Nanobody design against a Deinococcus nuclear transport factor 2 family protein

Target sequence: MDPRETLELYYQYANSGQWMKWCDLFADDMVMDEQLAGHIEGGATLREMMQGGLGGYTEFQNQPRTLFVSGNEGAVVSHITGKTHLGEEIQCGVMNYFRFNDEGKIVYLANFHDSVPFKPLFDPNNKPAQSPAE

Starting nanobody sequence: QVQLVESGGGLVQPGRSLRLSCAASGYTLRDAYVAWYRQAPGKQRELVASIYSDGSTDYADSVKGRFTISRDNGKNTVYLQMNSLKPEDTAVYYCNVVFLEYWGQGTQVTVSS

Here is the predicted structure of the unmutated complex.
Amino acid sequence: MDPRETLELYYQYANSGQWMKWCDLFADDMVMDEQLAGHIEGGATLREMMQGGLGGYTEFQNQPRTLFVSGNEGAVVSHITGKTHLGEEIQCGVMNYFRFNDEGKIVYLANFHDSVPFKPLFDPNNKPAQSPAE
Amino acid sequence: QVQLVESGGGLVQPGRSLRLSCAASGYTLRDAYVAWYRQAPGKQRELVASIYSDGSTDYADSVKGRFTISRDNGKNTVYLQMNSLKPEDTAVYYCNVVFLEYWGQGTQVTVSS
């Protein structure tokens, strides 16, 4: 698969909530420097983290606006919109940098954005249906 | 298996200090956004302190100036230094990372004379 096709699927799966298919776009030895989750190593860890999807959102879109591919590298400027379980809206521009292996899978991802717009995700009351206290 | 384990709680007199630890296994906390929360009996869980990927920090007004969050990437651990403890700080303390939807057992802090 060529890198451009991988990036198109990246946003397609993210925007349709298909997080396990999204994880399949990454190499087993992938590394991610995610600005909220931090440094992540390995596709198995990524799958474990994503098993519940993006649980802090009731609505989520990551709209790609500009996509660049050159050799085994890519970059995407996108815009995230979302809504929390508390009804708070999230809006933020995001830049993602990617490296690919020869199969067109993502071996490295770094994202860059302002973290302040995402603070509503961290409210301890931002969760689906009431859970027991503890 | 990804786990976060809180430790360092205890029973202390008002005005004393404690340092809580949040240790990860199966996950690296390096540059993660990590937060400490607390929950007192009969109350909602509240955010206490946060440390961002760039090392900047944020605090609830009730603890600002008394509590310090910090990170030791070499030990894969985030700390909460709690100084000048008050009875109102009595709670179970939890750490969490933004993508983890599971809460550990926490560590109990009791401040009483």
């Amino acid at each position: 698969m060529d890198p451009r096709e991988t990036l198109e699927l990246y946003y397609q799966y993210a925007n349709s909530g298909q997080w396990m298919k999204w994880c399949d776009l990454f190499a087993d030895d992938m590394v991610m420097d995610e600005q909220l989750a931090g440094h992540i190593e390995g596709g198995a860890t990524l799958r474990e983290m994503m098993q519940g999807g993006l649980g802090g959102y009731t609505e989520f879109q990551n709209q790609p606006r500009t996509l660049f591919v050159s050799g085994n590298e890519g970059a995407v400027v996108s815009h995230i919109t979302g809504k929390t379980h508390l009804g708070e809206e999230i809006q933020c521009g995001v830049m993602n940098y990617f490296r690919f292996n020869d199969e067109g899978k993502i071996v490295y991802l770094a994202n860059f954005h302002d973290s302040v717009p995402f603070k509503p995700l961290f409210d301890p009351n931002n969760k689906p249906a009431q859970s027991p206290a503890e | 298996q990804v786990q976060l384990v809180e430790s360092g709680g205890g029973l202390v007199q008002p005005g004393r200090s404690l340092r809580l630890s949040c240790a990860a296994s199966g996950y690296t906390l390096r540059d993660a956004y990590v937060a400490w929360y607390r929950q007192a009996p009969g109350k909602q869980r509240e955010l206490v302190a946060s440390i961002y990927s760039d090392g900047s920090t944020d605090y609830a007004d009730s603890v600002k100036g008394r509590f310090t969050i910090s990170r030791d990437n070499g030990k894969n651990t985030v700390y909460l230094q709690m100084n000048s403890l008050k009875p109102e700080d009595t709670a179970v303390y939890y750490c969490n990372v933004v993508f983890l939807e599971y809460w550990g057992q926490g560590t109990q802090v009791t401040v009483s004379s």

The starting binder's CDR1 lies along the target's Leu36–Ala37 loop and His39, and reaches Met49. CDR2 meets target Ser115 and Lys119, while CDR3 rests against a hydrophobic patch that includes target Leu36, Leu121 and Phe122. Residues are numbered sequentially along each chain, not by an antibody scheme. All structures and binding outcomes here are computed, and none has been measured.

Trial 1. Once leucine is introduced in place of the binder's Ser53, predicted binding weakens. This CDR2 serine only grazes target Gln35, and the leucine variant cannot be docked with confidence. A hydrophobic side chain may suit this polar edge poorly. The starting design remains the baseline.

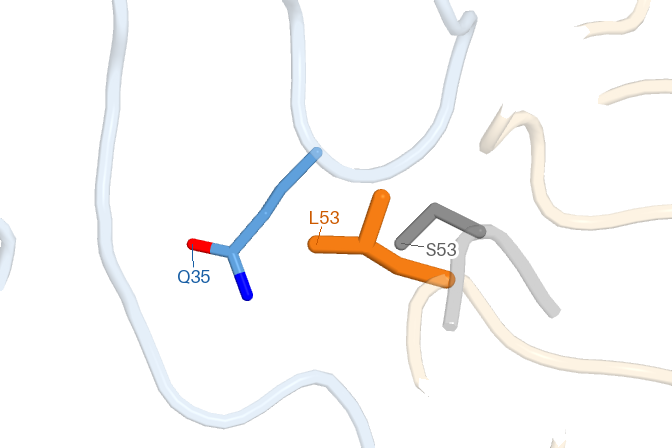
Leucine in place of Ser53 near target Gln35, with the old side chain gray, the new one orange and target residues blue. Each close-up shows one of several predicted models, with close polar atoms joined by dashes; the discussion ignores those that don't recur across predictions.

Trial 2. After a change to lysine in place of Ser53, the binder is predicted to bind tighter. Serine brushes target Gln35, and lysine lightly touches Glu34 as well. A positive charge near the acidic glutamate may help, although no salt bridge appears. Lys53 joins the baseline.

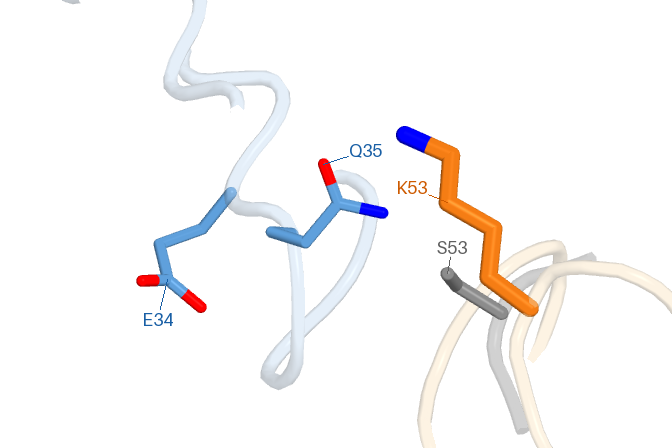
Lysine in place of Ser53, with target Glu34 and Gln35.

Trial 3. A quick pass on phenylalanine in place of Tyr27 predicts a large gain in binding. The CDR1 tyrosine packs against target Met49 and hydrogen-bonds to the Ala37 backbone; phenylalanine keeps only the packing. The binder shifts, adding hydrogen bonds from its Gln1 backbone to target Glu48 and from Tyr52 to target Lys119, while its Tyr37 settles against target Phe122. Removing the hydroxyl may free it to seat better overall. Phe27 is carried forward.

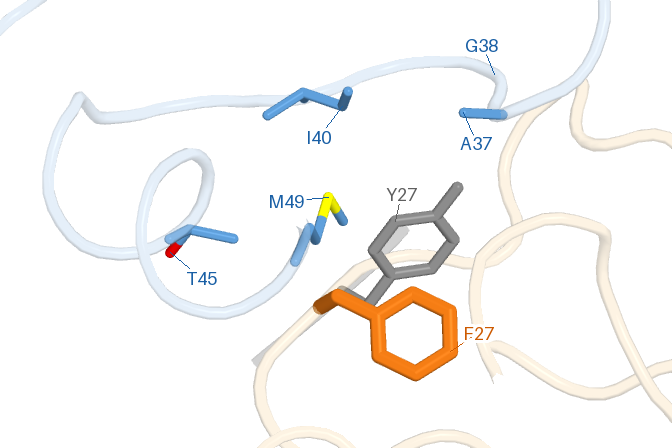
Phenylalanine in place of Tyr27, with target Ala37, Gly38, Ile40, Thr45 and Met49.

Trial 4. Once methionine stands in place of Ala32, the modelled binding is much weaker. The CDR1 alanine sits in light contact with target Leu36, Ala37 and Gly38. Methionine packs against Ala37, but binder Phe27, Tyr37 and Tyr52 lose their packing on target Met49, Phe122 and Ser115, respectively. The longer side chain may wedge the surfaces apart. Ala32 stays.

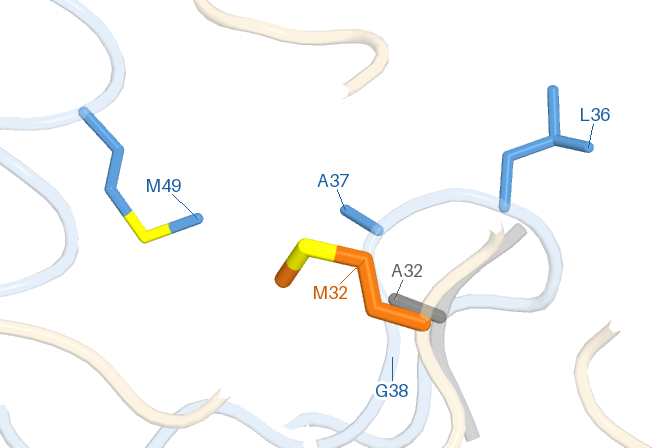
Methionine in place of Ala32, with target Leu36, Ala37, Gly38 and Met49.

Trial 5. After a change to phenylalanine in place of Ala32, the binder is expected to bind far more loosely. No reliable pose emerges, which suggests that a rigid ring cannot fit where alanine just meets the target loop. The baseline is unchanged.

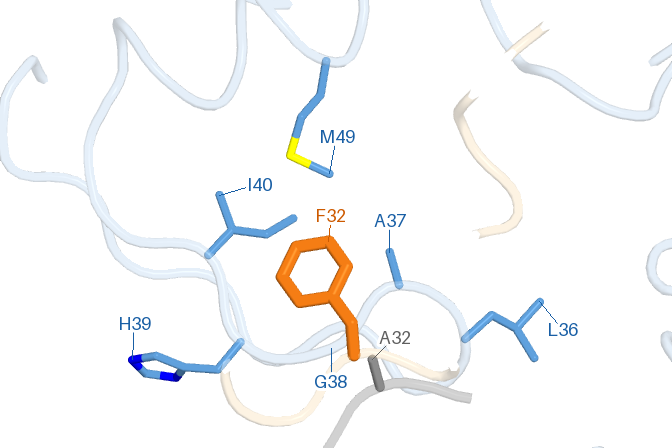
Phenylalanine in place of Ala32, with target Leu36 through Ile40 and Met49.

Trial 6. A quick pass on leucine in place of Ala32 predicts a large loss of binding. Again the binder's placement is uncertain. Flexible, aromatic and branched replacements all fare badly, so the likely limit is space against the target's Leu36–Gly38 stretch. Alanine is retained.

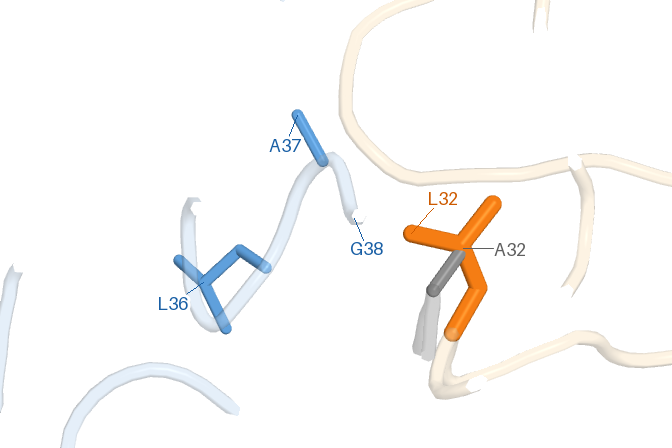
Leucine in place of Ala32, with target Leu36, Ala37 and Gly38.

Trial 7. Once leucine is introduced in place of Phe27, predicted binding becomes much weaker. The ring packs against target Met49, whereas leucine finds no lasting partner. The pose moves, and binder Asn96, Val97 and Leu100 lose hold of Lys127 in the target's C-terminal tail. Hydrophobic character alone appears insufficient, and Phe27 stays.

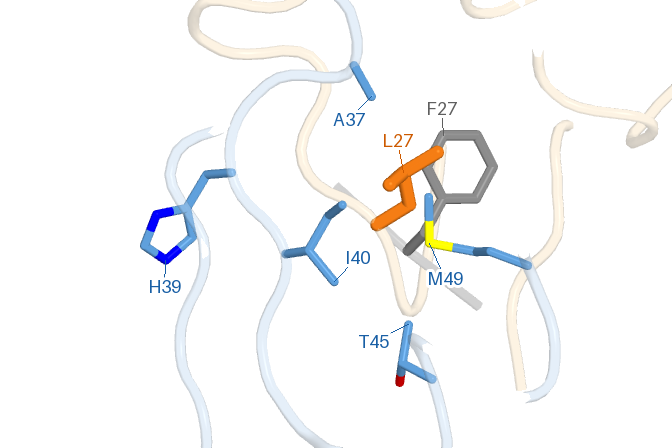
Leucine in place of Phe27, with target Ala37, His39, Ile40, Thr45 and Met49.

Trial 8. After a change to leucine in place of Tyr102, the binder is predicted to bind far more loosely. This CDR3 tyrosine lies against Pro128, Ser131 and Pro132 of the target's tail, and leucine makes no stable contact. In the shifted pose, binder Phe99 gains packing on target Leu36 and Leu54, and Leu100 on target Met49. However, the Gln1 bond to target Glu48 goes, as do the Asn96 and Val97 contacts with target Lys127. The new packing apparently cannot make up for these losses, and Tyr102 is kept.

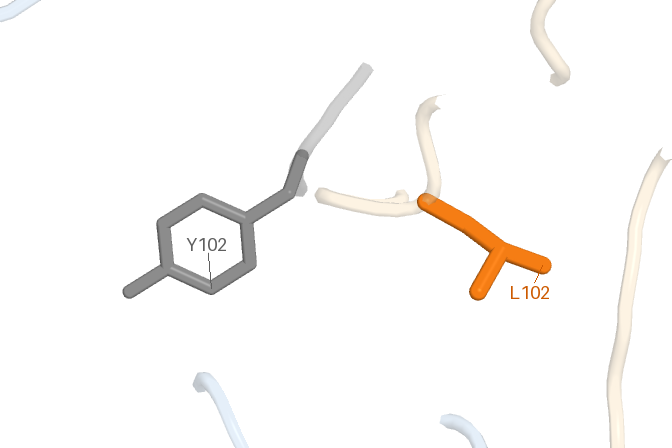
Leucine in place of Tyr102, with the old binder laid onto the new pose and no target residue close enough to draw.

Trial 9. A quick pass on methionine in place of Glu101 predicts improved binding. The CDR3 glutamate packs only against target Pro128; methionine also reaches Gly55, Gly56 and Lys127, although binder Trp103 loses contact with target Ala129. A flexible, uncharged side chain plausibly fits better between the glycine loop and the tail. Met101 enters the baseline.

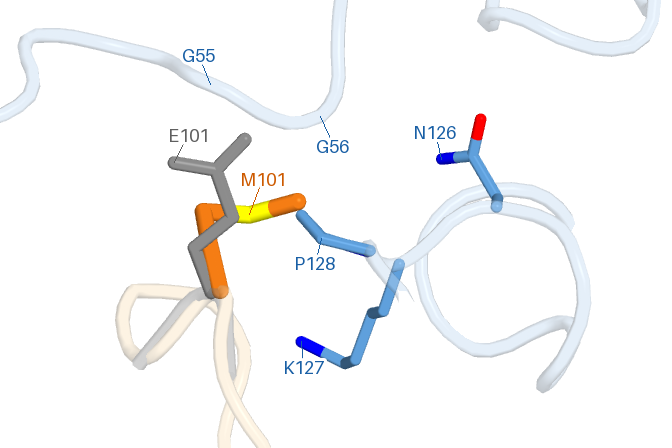
Methionine in place of Glu101, with target Gly55, Gly56, Asn126, Lys127 and Pro128.

Trial 10. Once arginine stands in place of the binder's Tyr33, computed binding is much weaker. Both residues make a backbone hydrogen bond with target Leu36 and pack against Leu36 and Phe122, but arginine misses Ser115. Binder Tyr52 also lets go of target Lys119, and Tyr37 of target Phe122. A positive charge may be unwelcome on a hydrophobic patch so near a lysine. Tyr33 remains.

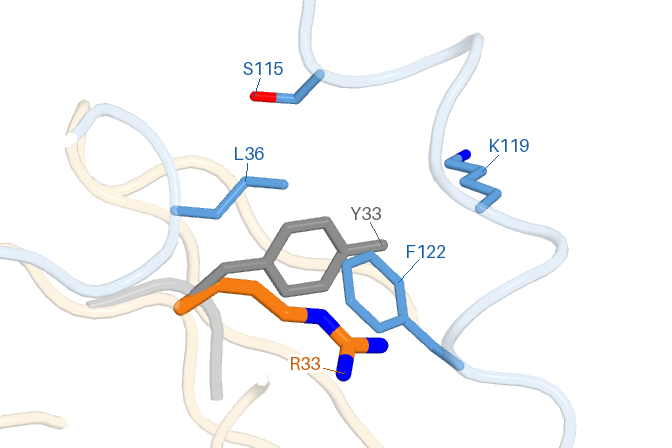
Arginine in place of Tyr33, with target Leu36, Ser115, Lys119 and Phe122.

Trial 11. After a change to glycine in place of Thr28, the binder is expected to bind more loosely. The CDR1 threonine packs against target His39, while glycine only skims His39 and Ala37. Binder Lys53 also loses a hydrogen bond that it makes in this baseline to the target's Glu34 backbone. Lost packing and a more flexible loop could both contribute. Thr28 stays.

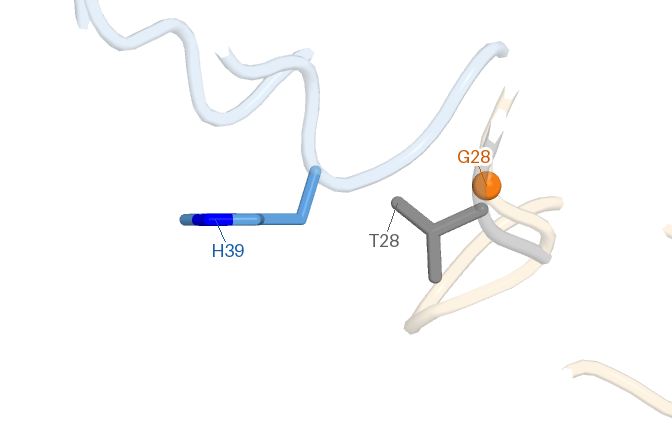
Glycine in place of Thr28, with target His39.

Trial 12. A quick pass on methionine in place of Phe27 predicts a large drop in binding. In the current baseline the ring only grazes target Thr45, and methionine brushes Thr45 and Ala37, so direct contacts explain little. Binder Trp103 regains target Ala129, but Tyr33, Tyr37 and Lys53 each lose a contact. Taken with the leucine result, this suggests that the ring helps shape or position CDR1. Phe27 is retained.

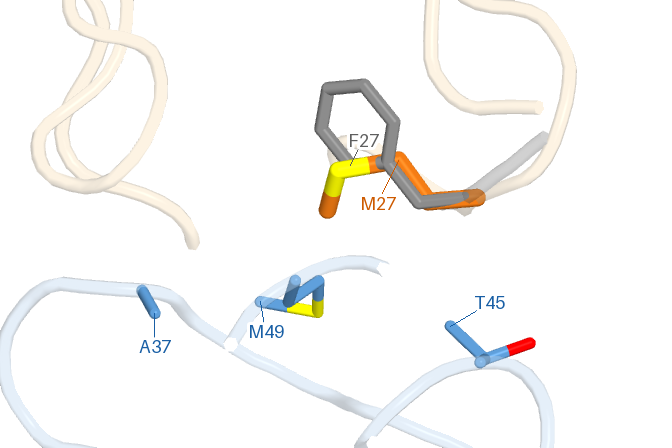
Methionine in place of Phe27, with target Ala37, Thr45 and Met49.

Trial 13. Once glutamate is introduced in place of Asp58, predicted binding is neither tighter nor weaker. Either acid forms the salt bridge from CDR2 to target Lys119, so the extra length seems tolerable. Binder Tyr33, Tyr37 and Tyr52 each drop a contact at no clear cost, a caution against reading much into such losses alone. The baseline keeps Asp58.

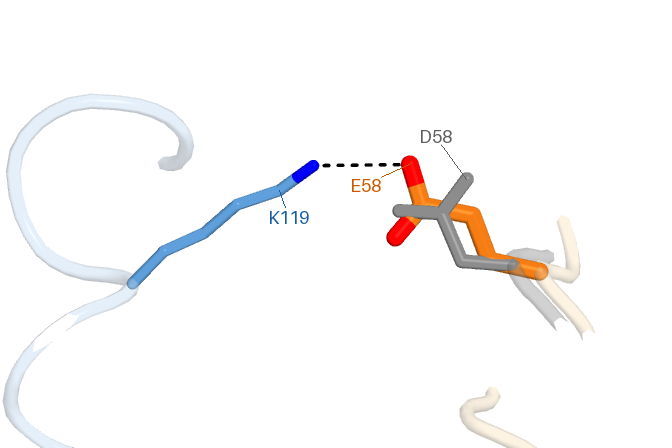
Glutamate in place of Asp58, with target Lys119.

Trial 14. After a change to isoleucine in place of Val98, the binder is predicted to bind much as before. Both branched side chains pack against target Leu36, Ala37, Leu121 and Phe122, while binder Tyr33, Tyr52 and Lys53 each give up a contact. The patch seems to accept the extra carbon without rewarding it. Val98 stays.

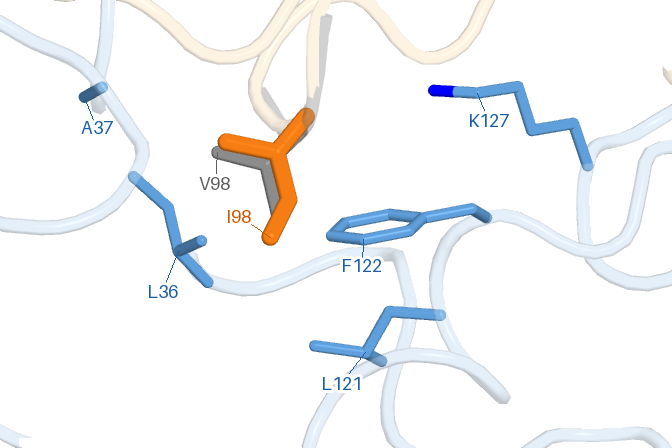
Isoleucine in place of Val98, with target Leu36, Ala37, Leu121, Phe122 and Lys127.

Trial 15. A quick pass on phenylalanine in place of Tyr102 predicts much poorer binding. Tyrosine packs against target Pro128, but phenylalanine holds no consistent contact. Binder Ala32 gains packing on target Ala37, while Asn96 and Val97 release target Lys127 and Lys53 loses its bond to target Glu34. The hydroxyl therefore seems important, though no hydrogen bond from it to the target explains why. Tyr102 remains.

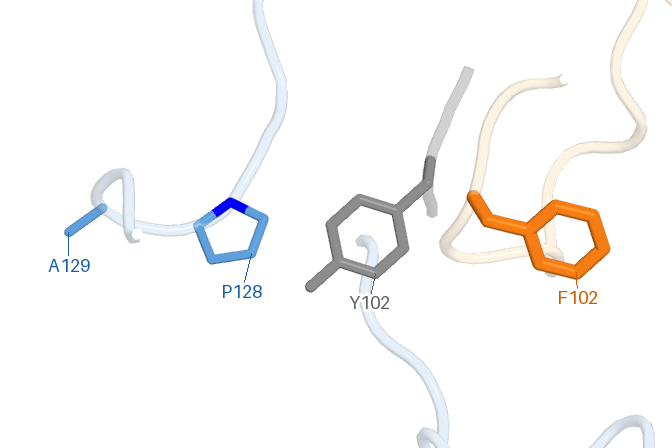
Phenylalanine in place of Tyr102, with target Pro128 and Ala129.

Trial 16. Once isoleucine stands in place of Tyr102, modelled binding is far weaker. Contact with target Pro128 disappears and the pose shifts. Binder Leu100 gains packing on target Met49, but Tyr33 and Tyr52 leave target Ser115, and Tyr37 leaves target Phe122. Like leucine and phenylalanine, isoleucine lacks the combination of ring and hydroxyl that this position appears to need. The baseline stands.

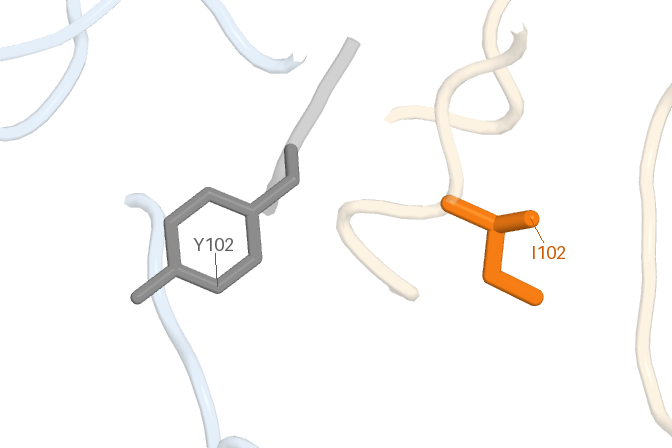
Isoleucine in place of Tyr102, with the old binder laid onto the new pose and no target residue near enough to draw.

The best design overall is the one from trial 9, carrying Phe27, Lys53 and Met101. It is predicted to bind far better than the starting nanobody, and its interface is modelled with confidence.

Final sequence: QVQLVESGGGLVQPGRSLRLSCAASGFTLRDAYVAWYRQAPGKQRELVASIYKDGSTDYADSVKGRFTISRDNGKNTVYLQMNSLKPEDTAVYYCNVVFLMYWGQGTQVTVSS

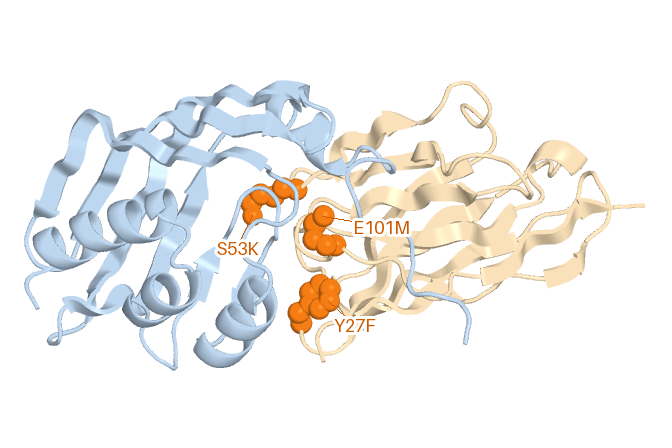
The whole final complex, with the target pale blue, the binder pale orange and the side chains that differ from the start as orange spheres.

For this target, the predictions favor a binder that covers the Leu36 and Phe122 patch with an aromatic Tyr33 and a branched hydrophobic residue at position 98, either valine or isoleucine. At the polar edges they favor Thr28 against target His39, lysine at position 53 near target Glu34, and either acid at position 58 opposite target Lys119. Along the target's tail they favor Met101 and Tyr102 against Pro128, beside backbone hydrogen bonds from binder Val97 and Leu100 to target Lys127. In CDR1, position 27 does best as phenylalanine and position 32 as a small alanine.

The predictions argue against bulk at binder position 32, leucine at 53, arginine at 33, glycine at 28, a non-aromatic side chain at 27, and purely hydrophobic replacements for Tyr102. Removing a tyrosine hydroxyl is strongly favored at position 27 and strongly disfavored at 102, so even a conservative change needs judging in its own surroundings.